# Binder design at a DUF1508 domain

A tyrosine stands among leucines and arginines on the strands of our target, a DUF1508 domain-containing protein from Actinoplanes. A 94-residue minibinder meets this surface with its second and third helices and the loop between them. All structures and outcomes here come from computation rather than experiment.

Target sequence: MSAARFRVLQLQPGRVYWRLLAINNRDLGRAATAFPDVRSCRAAVVWLQEHAAQLSVLTVRTGPTSWGWRIVADGPAVAVASRQYQRRIQAEQAAAIVLALIPGAEPLADDGVLAI

Starting binder: VEEMNAELRRLYDEMKANGAEAAALLAEARKRADAGDAELAQLMELQRVFQDILSLVSTEDYEDEEQMRIDIEFRRFIVDYQRTEIAKLRRRLA

Backbone model:
């Protein structure tokens, strides 16, 4: 059993996000943008797992007393934090943990359509 | 920047209002003599989903324009879903 797993978030046809969940079901992060179908979403997760070492983290102020993170490749963001943190360093540490978990996380299953 | 945060707040408020409407429609469905147990269970699950999706978004103003854009897209994805499901419910209860 891996420490983390990717899960589908699909609320209606034609728009799919992935979520990354910790073993205790904590929501760690999600795709920065929607995908048109589960297959393209799964391919993006595989790409993310194969390229995690080449990704960068940006910490982002998400409110007066809160911080989140974005993970970026050479262009737009690929993932964003699901949680907010009181201090910037906590957001940085959370993103580092996420990047460390991604290569070994359970990938999206072939039949992984999930409601919230 | 101010316009994007206003849109984020508007979308959040719509998500909350849609949750309240789903709850009202479920209450109406429970009063109908022809509502079956399976149908009511599906409506209760829908109401639970509408409440749960509020936890997927921040309630704070953002300072970063790209983060605002990402979150607006995500909230619009949620609201489009909610509008569709409410429309379906209203047709079934009509």

Each round changes the binder and compares the variant with the working design, the best one so far.

## Round 1

With V49E and E63G, would the binder hold the target more firmly? No, far less firmly, the prediction says. Beforehand, V49 on helix 2 rests against the target's I116, and E63 in the loop forms a salt bridge with its R61. The variant has no reliable placement. Charging a nonpolar contact and removing an ion pair could both contribute.

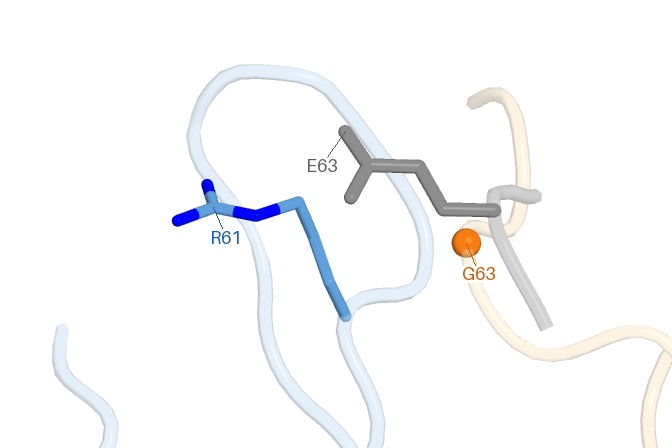
E63G near target R61, with the variant laid onto the earlier pose; the old side chain is gray, the new one orange and target residues blue. Throughout, dashed lines are the polar contacts of just the one model drawn; a bond that most other predictions lack is treated as absent in the text.

## Round 2

Are Y62Q and D64M likely to harm binding? Yes, the predicted harm is large. In the binder's loop, Y62 touches target T62, while D64 touches target V60 and pairs with R70. Methionine cannot supply that charge, although the modelled complex is too uncertain to show what either new side chain does.

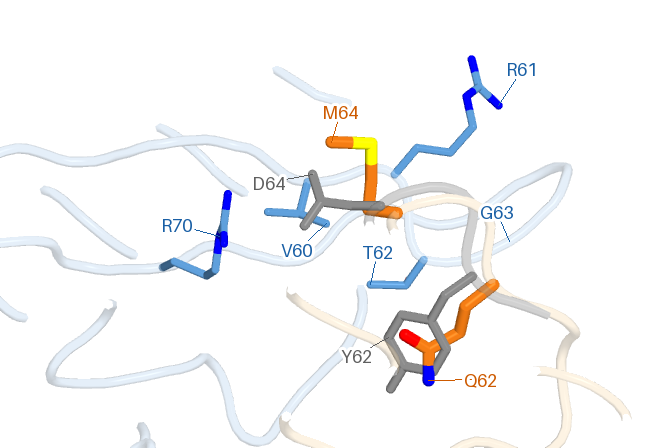
D64M and Y62Q beside target V60, T62 and R70.

## Round 3

Could F77D and Y81F weaken the interaction? Unlikely; they are predicted to strengthen it greatly. On helix 3, F77 lies against target L9, L11, R15 and Y17. Aspartate keeps the last three, adding a salt bridge to R15 and a hydrogen bond to Y17, so it seems to suit their polar ends. F81 keeps target L11 and also reaches L114. Either change may help, and both enter the working design.

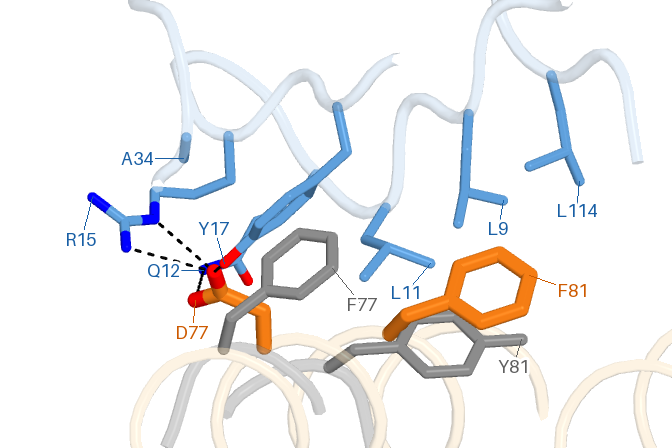
F77D and Y81F among target L11, R15, Y17 and L114.

## Round 4

If we swap in I70D and D77V, does the binder hold on any differently? Yes, it is expected to lose much of its hold, and no convincing complex emerges. On helix 3, I70D puts a charge where isoleucine met the target's nonpolar A32 and V80, while D77V removes the group that bonded to its R15 and Y17. Both look like chemical mismatches.

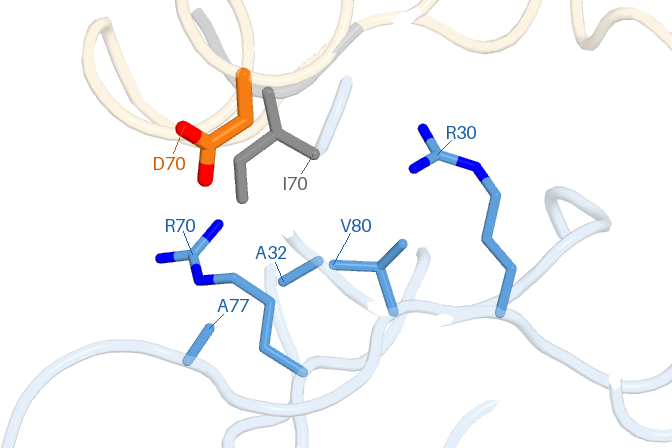
I70D near target A32 and V80, with the variant laid onto the earlier pose.

## Round 5

Quick check on L56Q and D80N: gain, loss, or wash? A large predicted gain. On helix 2, L56 leans on target R19, whereas glutamine's amide can hydrogen-bond, and does so with R83. On helix 3, N80 only grazes target Q12, which D80 touched more fully. Helix 2 also gains contacts with target L11 and I116, so the benefit may be spread out. Both changes are carried forward.

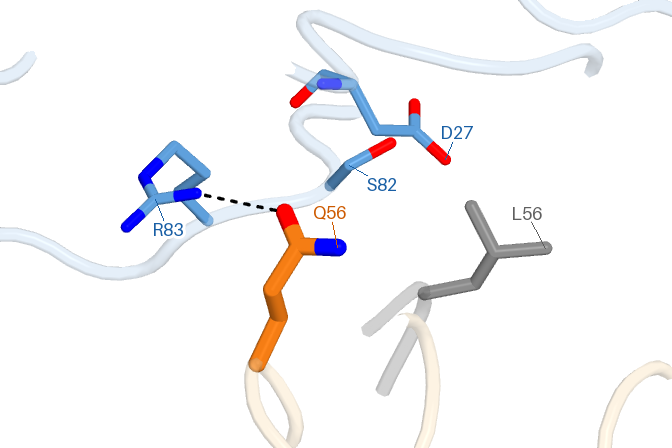
L56Q near target D27, S82 and R83, with the old binder laid onto the new pose.

## Round 6

Would D64L and N80Y give a firmer hold? No, the modelled hold is far weaker. Leucine keeps the loop's contact with target V60 but cannot form the salt bridge to R70. Y80 sits more fully against target Q12 than asparagine does. The missing charge is a plausible cause, though the pair leaves that open.

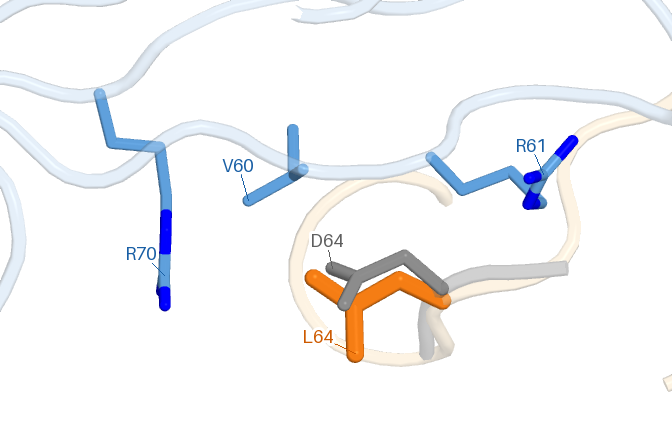
D64L beside target V60, R61 and R70.

## Round 7

Are V49M and Q56D likely to be harmful? No, they are predicted to be neutral. Methionine keeps valine's contact with target R19 and trades I116 for L9. D56 stays against target R83 without glutamine's hydrogen bond. Gains and losses around the binder's loop may offset each other, and the working design stands.

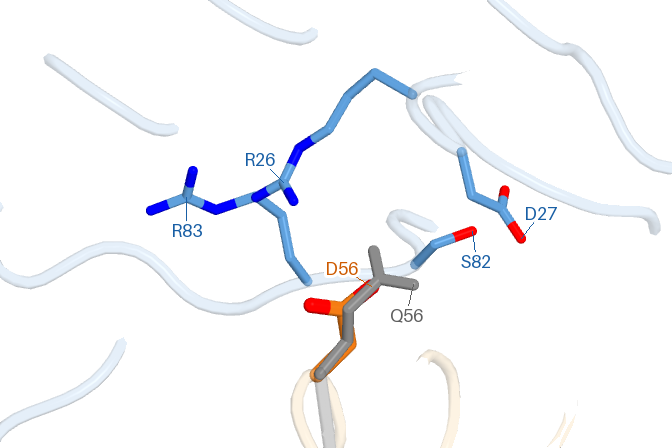
Q56D near target R26, D27 and R83.

## Round 8

Could Q56E and D77K weaken the interaction? Yes, severely, according to a prediction that finds no dependable binding arrangement. Q56E replaces the amide that bonds to target R83. D77K puts a positive charge where an acid paired with target R15, which suggests repulsion.

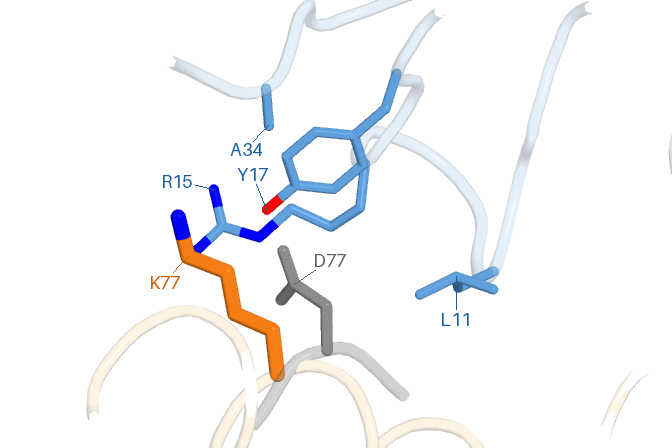
D77K beside target L11, R15 and Y17.

## Round 9

With L46I and E63W, does the binder hold on any differently? Not really; predicted binding is about the same. On helix 2, isoleucine touches target I116 as leucine does. W63 gives up the salt bridge to target R61 but lies against that residue and keeps the backbone hydrogen bond to T62, which needs no particular side chain. Neither change is kept.

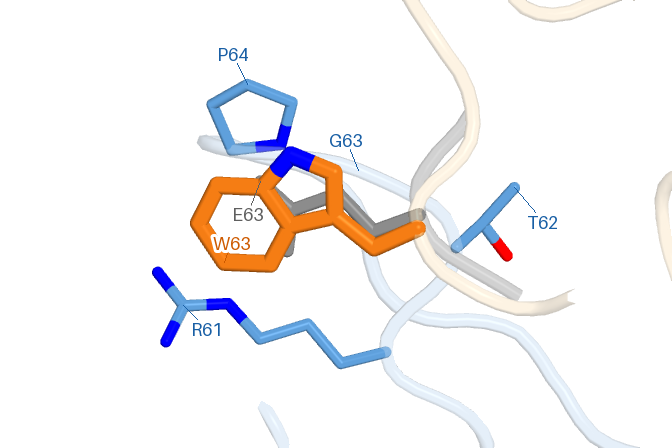
E63W along target R61, T62, G63 and P64.

## Round 10

Q67D with I70M: gain, loss, or wash? A predicted loss. On helix 3, D67 turns a hydrogen bond with target R70 into a salt bridge, and M70 adds target A77 to A32 and V80. However, the binder's loop loses its backbone bond to T62 and contacts with V60 and P64. The local gains may come at the loop's expense.

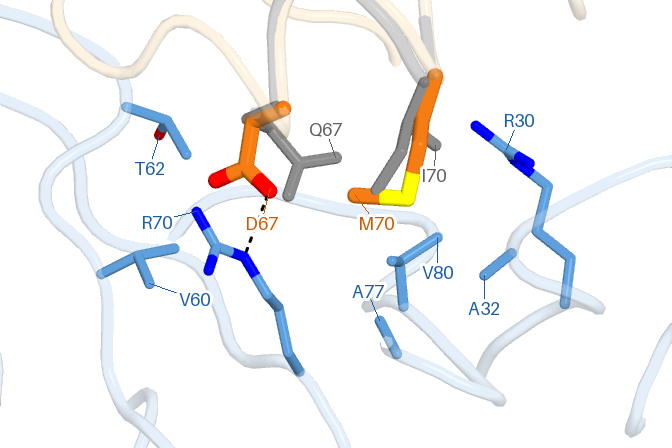
I70M and Q67D among target A32, V60, R70, A77 and V80.

## Round 11

Would Q42K and Q56E make the binder hold more firmly? No, about as firmly as before in the model. On helix 2, Q42 touches target L114, while lysine just brushes I116. E56 exchanges the hydrogen bond to target R83 for a salt bridge to R26. Since Q56E is tolerated here, D77K becomes the likelier culprit in round 8.

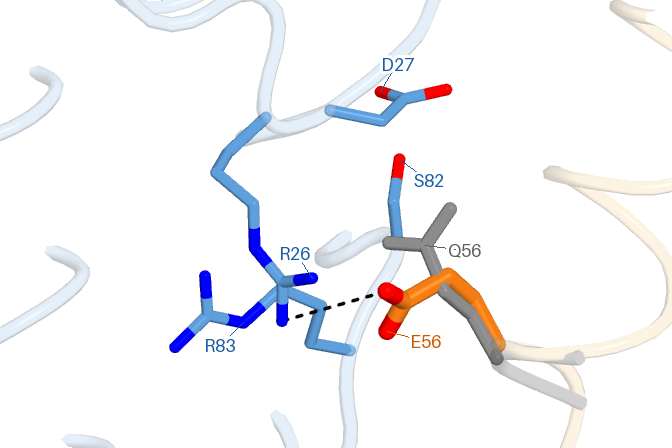
Q56E near target R26 and R83.

## Round 12

Is D64A likely to harm binding? Yes, it is computed to be harmful. Alanine loses both target V60 and the salt bridge to R70, and scarcely reaches R61. Its neighbor E63 also loses the backbone bond to target T62. This lone change shows that D64 matters in the model, perhaps by anchoring the loop.

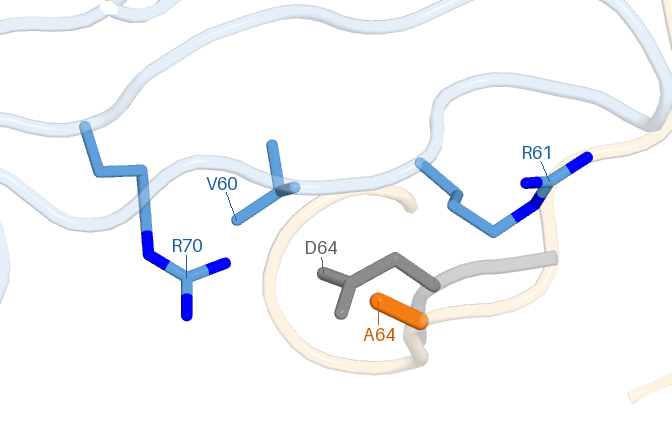
D64A beside target V60, R61 and R70.

## Round 13

Could I53L and Q67F weaken the interaction? Yes, a large drop is expected. On helix 2, I53 skims target L9, while leucine meets both L9 and L11. F67 spreads over a patch including target V60, W69 and V80, but loses the hydrogen bond to R70. Binder E45 and L46 also leave target I116. Added packing apparently does not repay these losses.

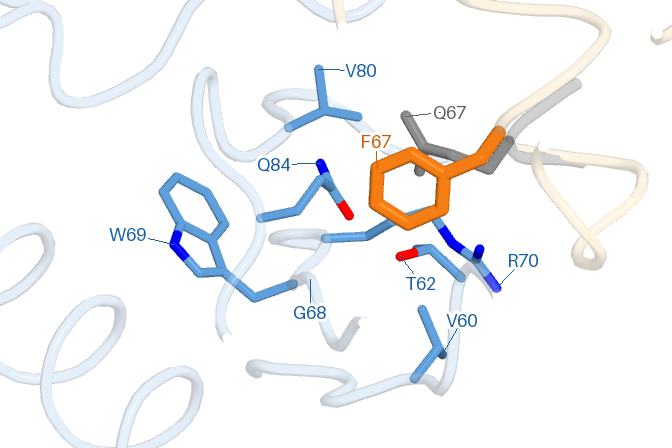
Q67F among target V60, T62, W69, R70 and V80.

## Round 14

If we bring in Q56S and F74D, does the hold change? Yes, it is predicted to fall sharply, with no trustworthy placement of the binder. Serine may be too short to bond to target R83. F74D removes the helix 3 ring that covers target L9, Y17 and R30, a surface that a small acid probably cannot fill.

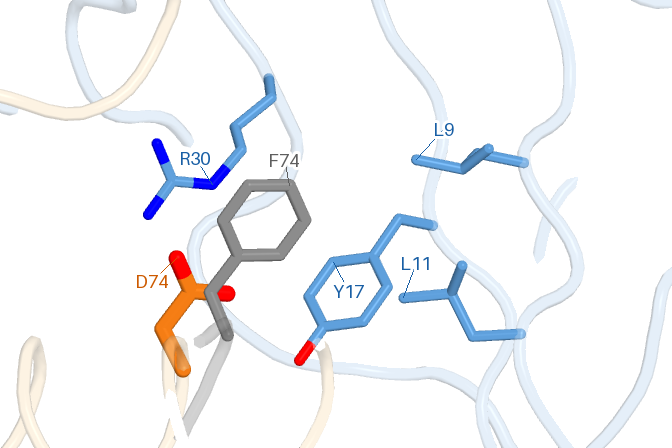
F74D near target L9, Y17 and R30, with the variant laid onto the earlier pose.

## Round 15

Are D77Y and I78F a gain, a loss, or a wash? A loss, by the prediction. Tyrosine reaches target A34 and hydrogen-bonds to R15, but gives up aspartate's salt bridge and its bond to Y17, which may explain the drop. Next along helix 3, F78 makes as little contact with target L11 as isoleucine does.

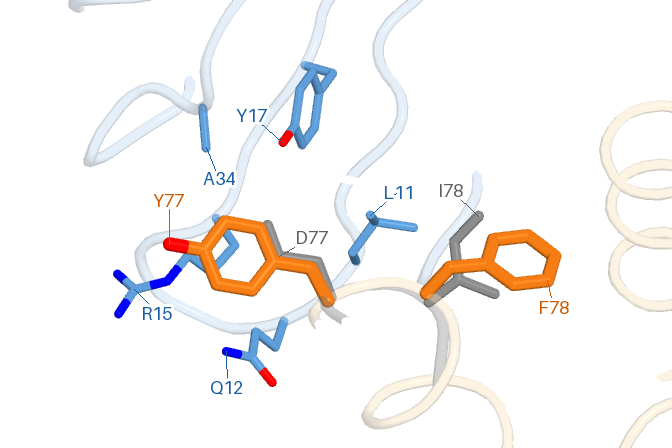
D77Y and I78F beside target L11, R15, Y17 and A34.

## Round 16

With F81A, would the binder hold the target more firmly? Yes, a firmer hold is predicted. Alanine still touches target L11. Meanwhile binder Q42 gains a hydrogen bond to the backbone of target A115, and binder E45 and L46 meet L114. Removing the ring may let the target's tail settle against helix 2. F81A joins the working design.

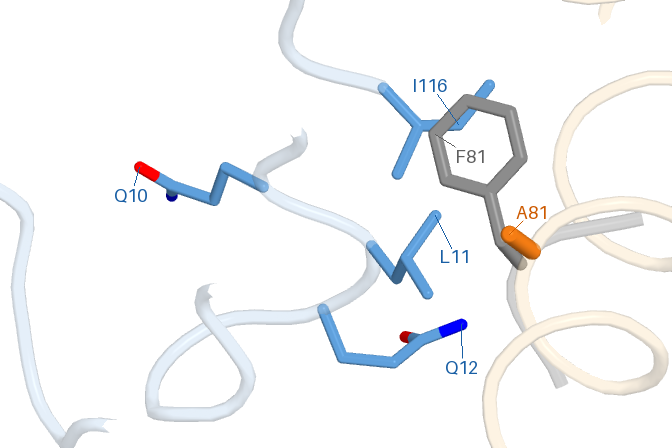
F81A near target L11, Q12 and I116.

## Round 17

Are I53M and A81L likely to be harmful? Yes, modelled binding weakens. M53 meets target L9 more fully, and L81 adds I116 to its contact with L11. Yet binder V49 leaves L9, and the loop loses E63's backbone bond to target T62. Extra bulk may shift the binder, although the contacts do not settle the cause.

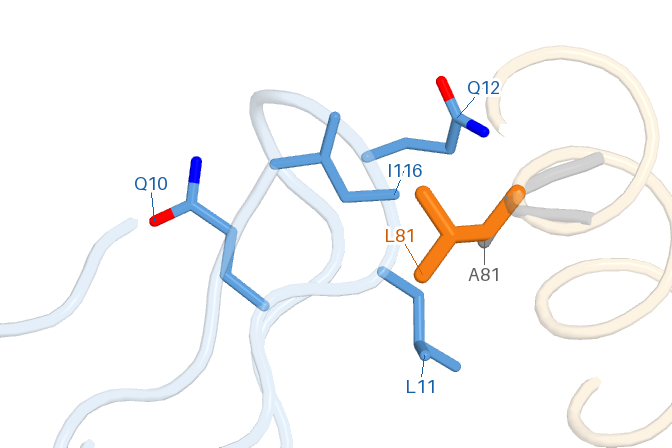
A81L near target L11 and I116.

## Round 18

Could L46V and D77E weaken the interaction? Yes, they are expected to. V46 keeps leucine's partners, target L114 and I116. E77 keeps the salt bridge to target R15 but loses the L11 contact and the hydrogen bond to Y17. Glutamate's extra carbon may place the same charge less well.

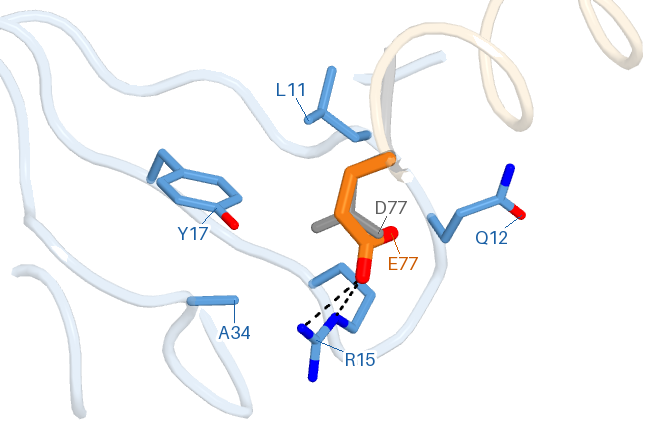
D77E beside target L11, R15 and Y17.

## Round 19

If we swap in I53H and F74H, does the binder hold on any differently? Yes, its predicted hold is far poorer. H53 presses on target L9, which isoleucine only skims. H74 keeps target Y17 and R30 and adds a hydrogen bond to R30, but helix 2 loses contacts with L114 and A115. Histidine may be too polar for one or both spots.

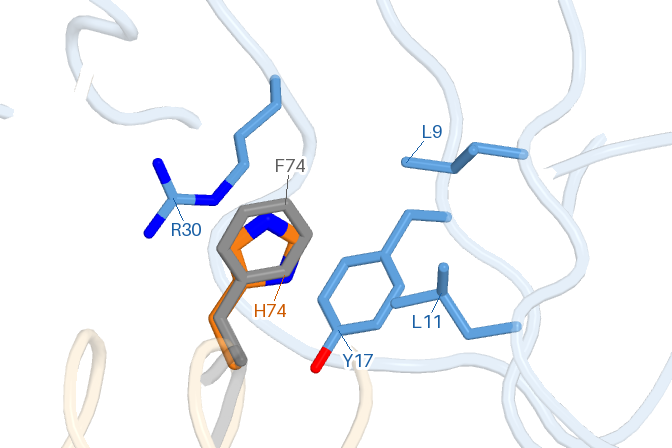
F74H among target L9, L11, Y17 and R30.

## What this target wants

The best design is the one from round 16, predicted to bind far better than the start and modelled with a confident interface. It carries L56Q, F77D, D80N and Y81A.

Final binder: VEEMNAELRRLYDEMKANGAEAAALLAEARKRADAGDAELAQLMELQRVFQDILSQVSTEDYEDEEQMRIDIEFRRDIVNAQRTEIAKLRRRLA

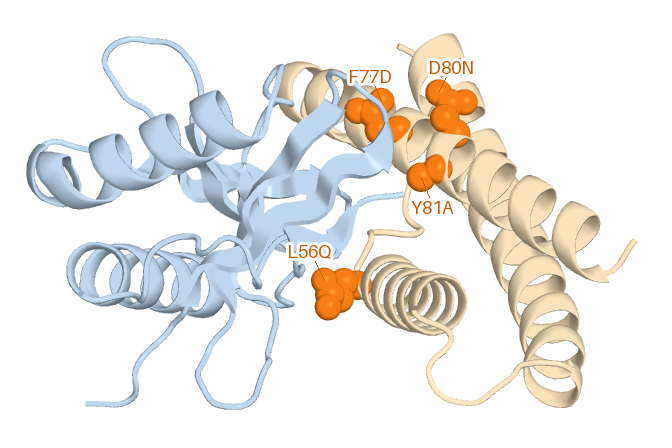
The final complex, with the target pale blue, the binder pale orange and the side chains that differ from the start as orange spheres.

The predictions favor binder acids facing the target's arginines: D64 and E66 at R70, D71 at R30, and E73 and D77 at R15. D64 has the most direct support. At position 77, aspartate also bonds to target Y17, and every variant replacing it fares worse, though always alongside another change.

Between those charges, the favored designs keep nonpolar I70 against target A32 and V80, aromatic F74 against Y17 and R30, and the amide of Q67 at R70. Position 81 does best with a small side chain. Helix 2 offers nonpolar side chains to the target's L9, L11 and tail, while binder position 56 accepts glutamine or an acid, and position 63 tolerates tryptophan.

The predictions argue against removing the acid at 64, reversing the charge at 77, or putting acids at 70 and 74. They also warn against larger side chains whose new contacts come at the cost of the existing fit along the loop and helix 2.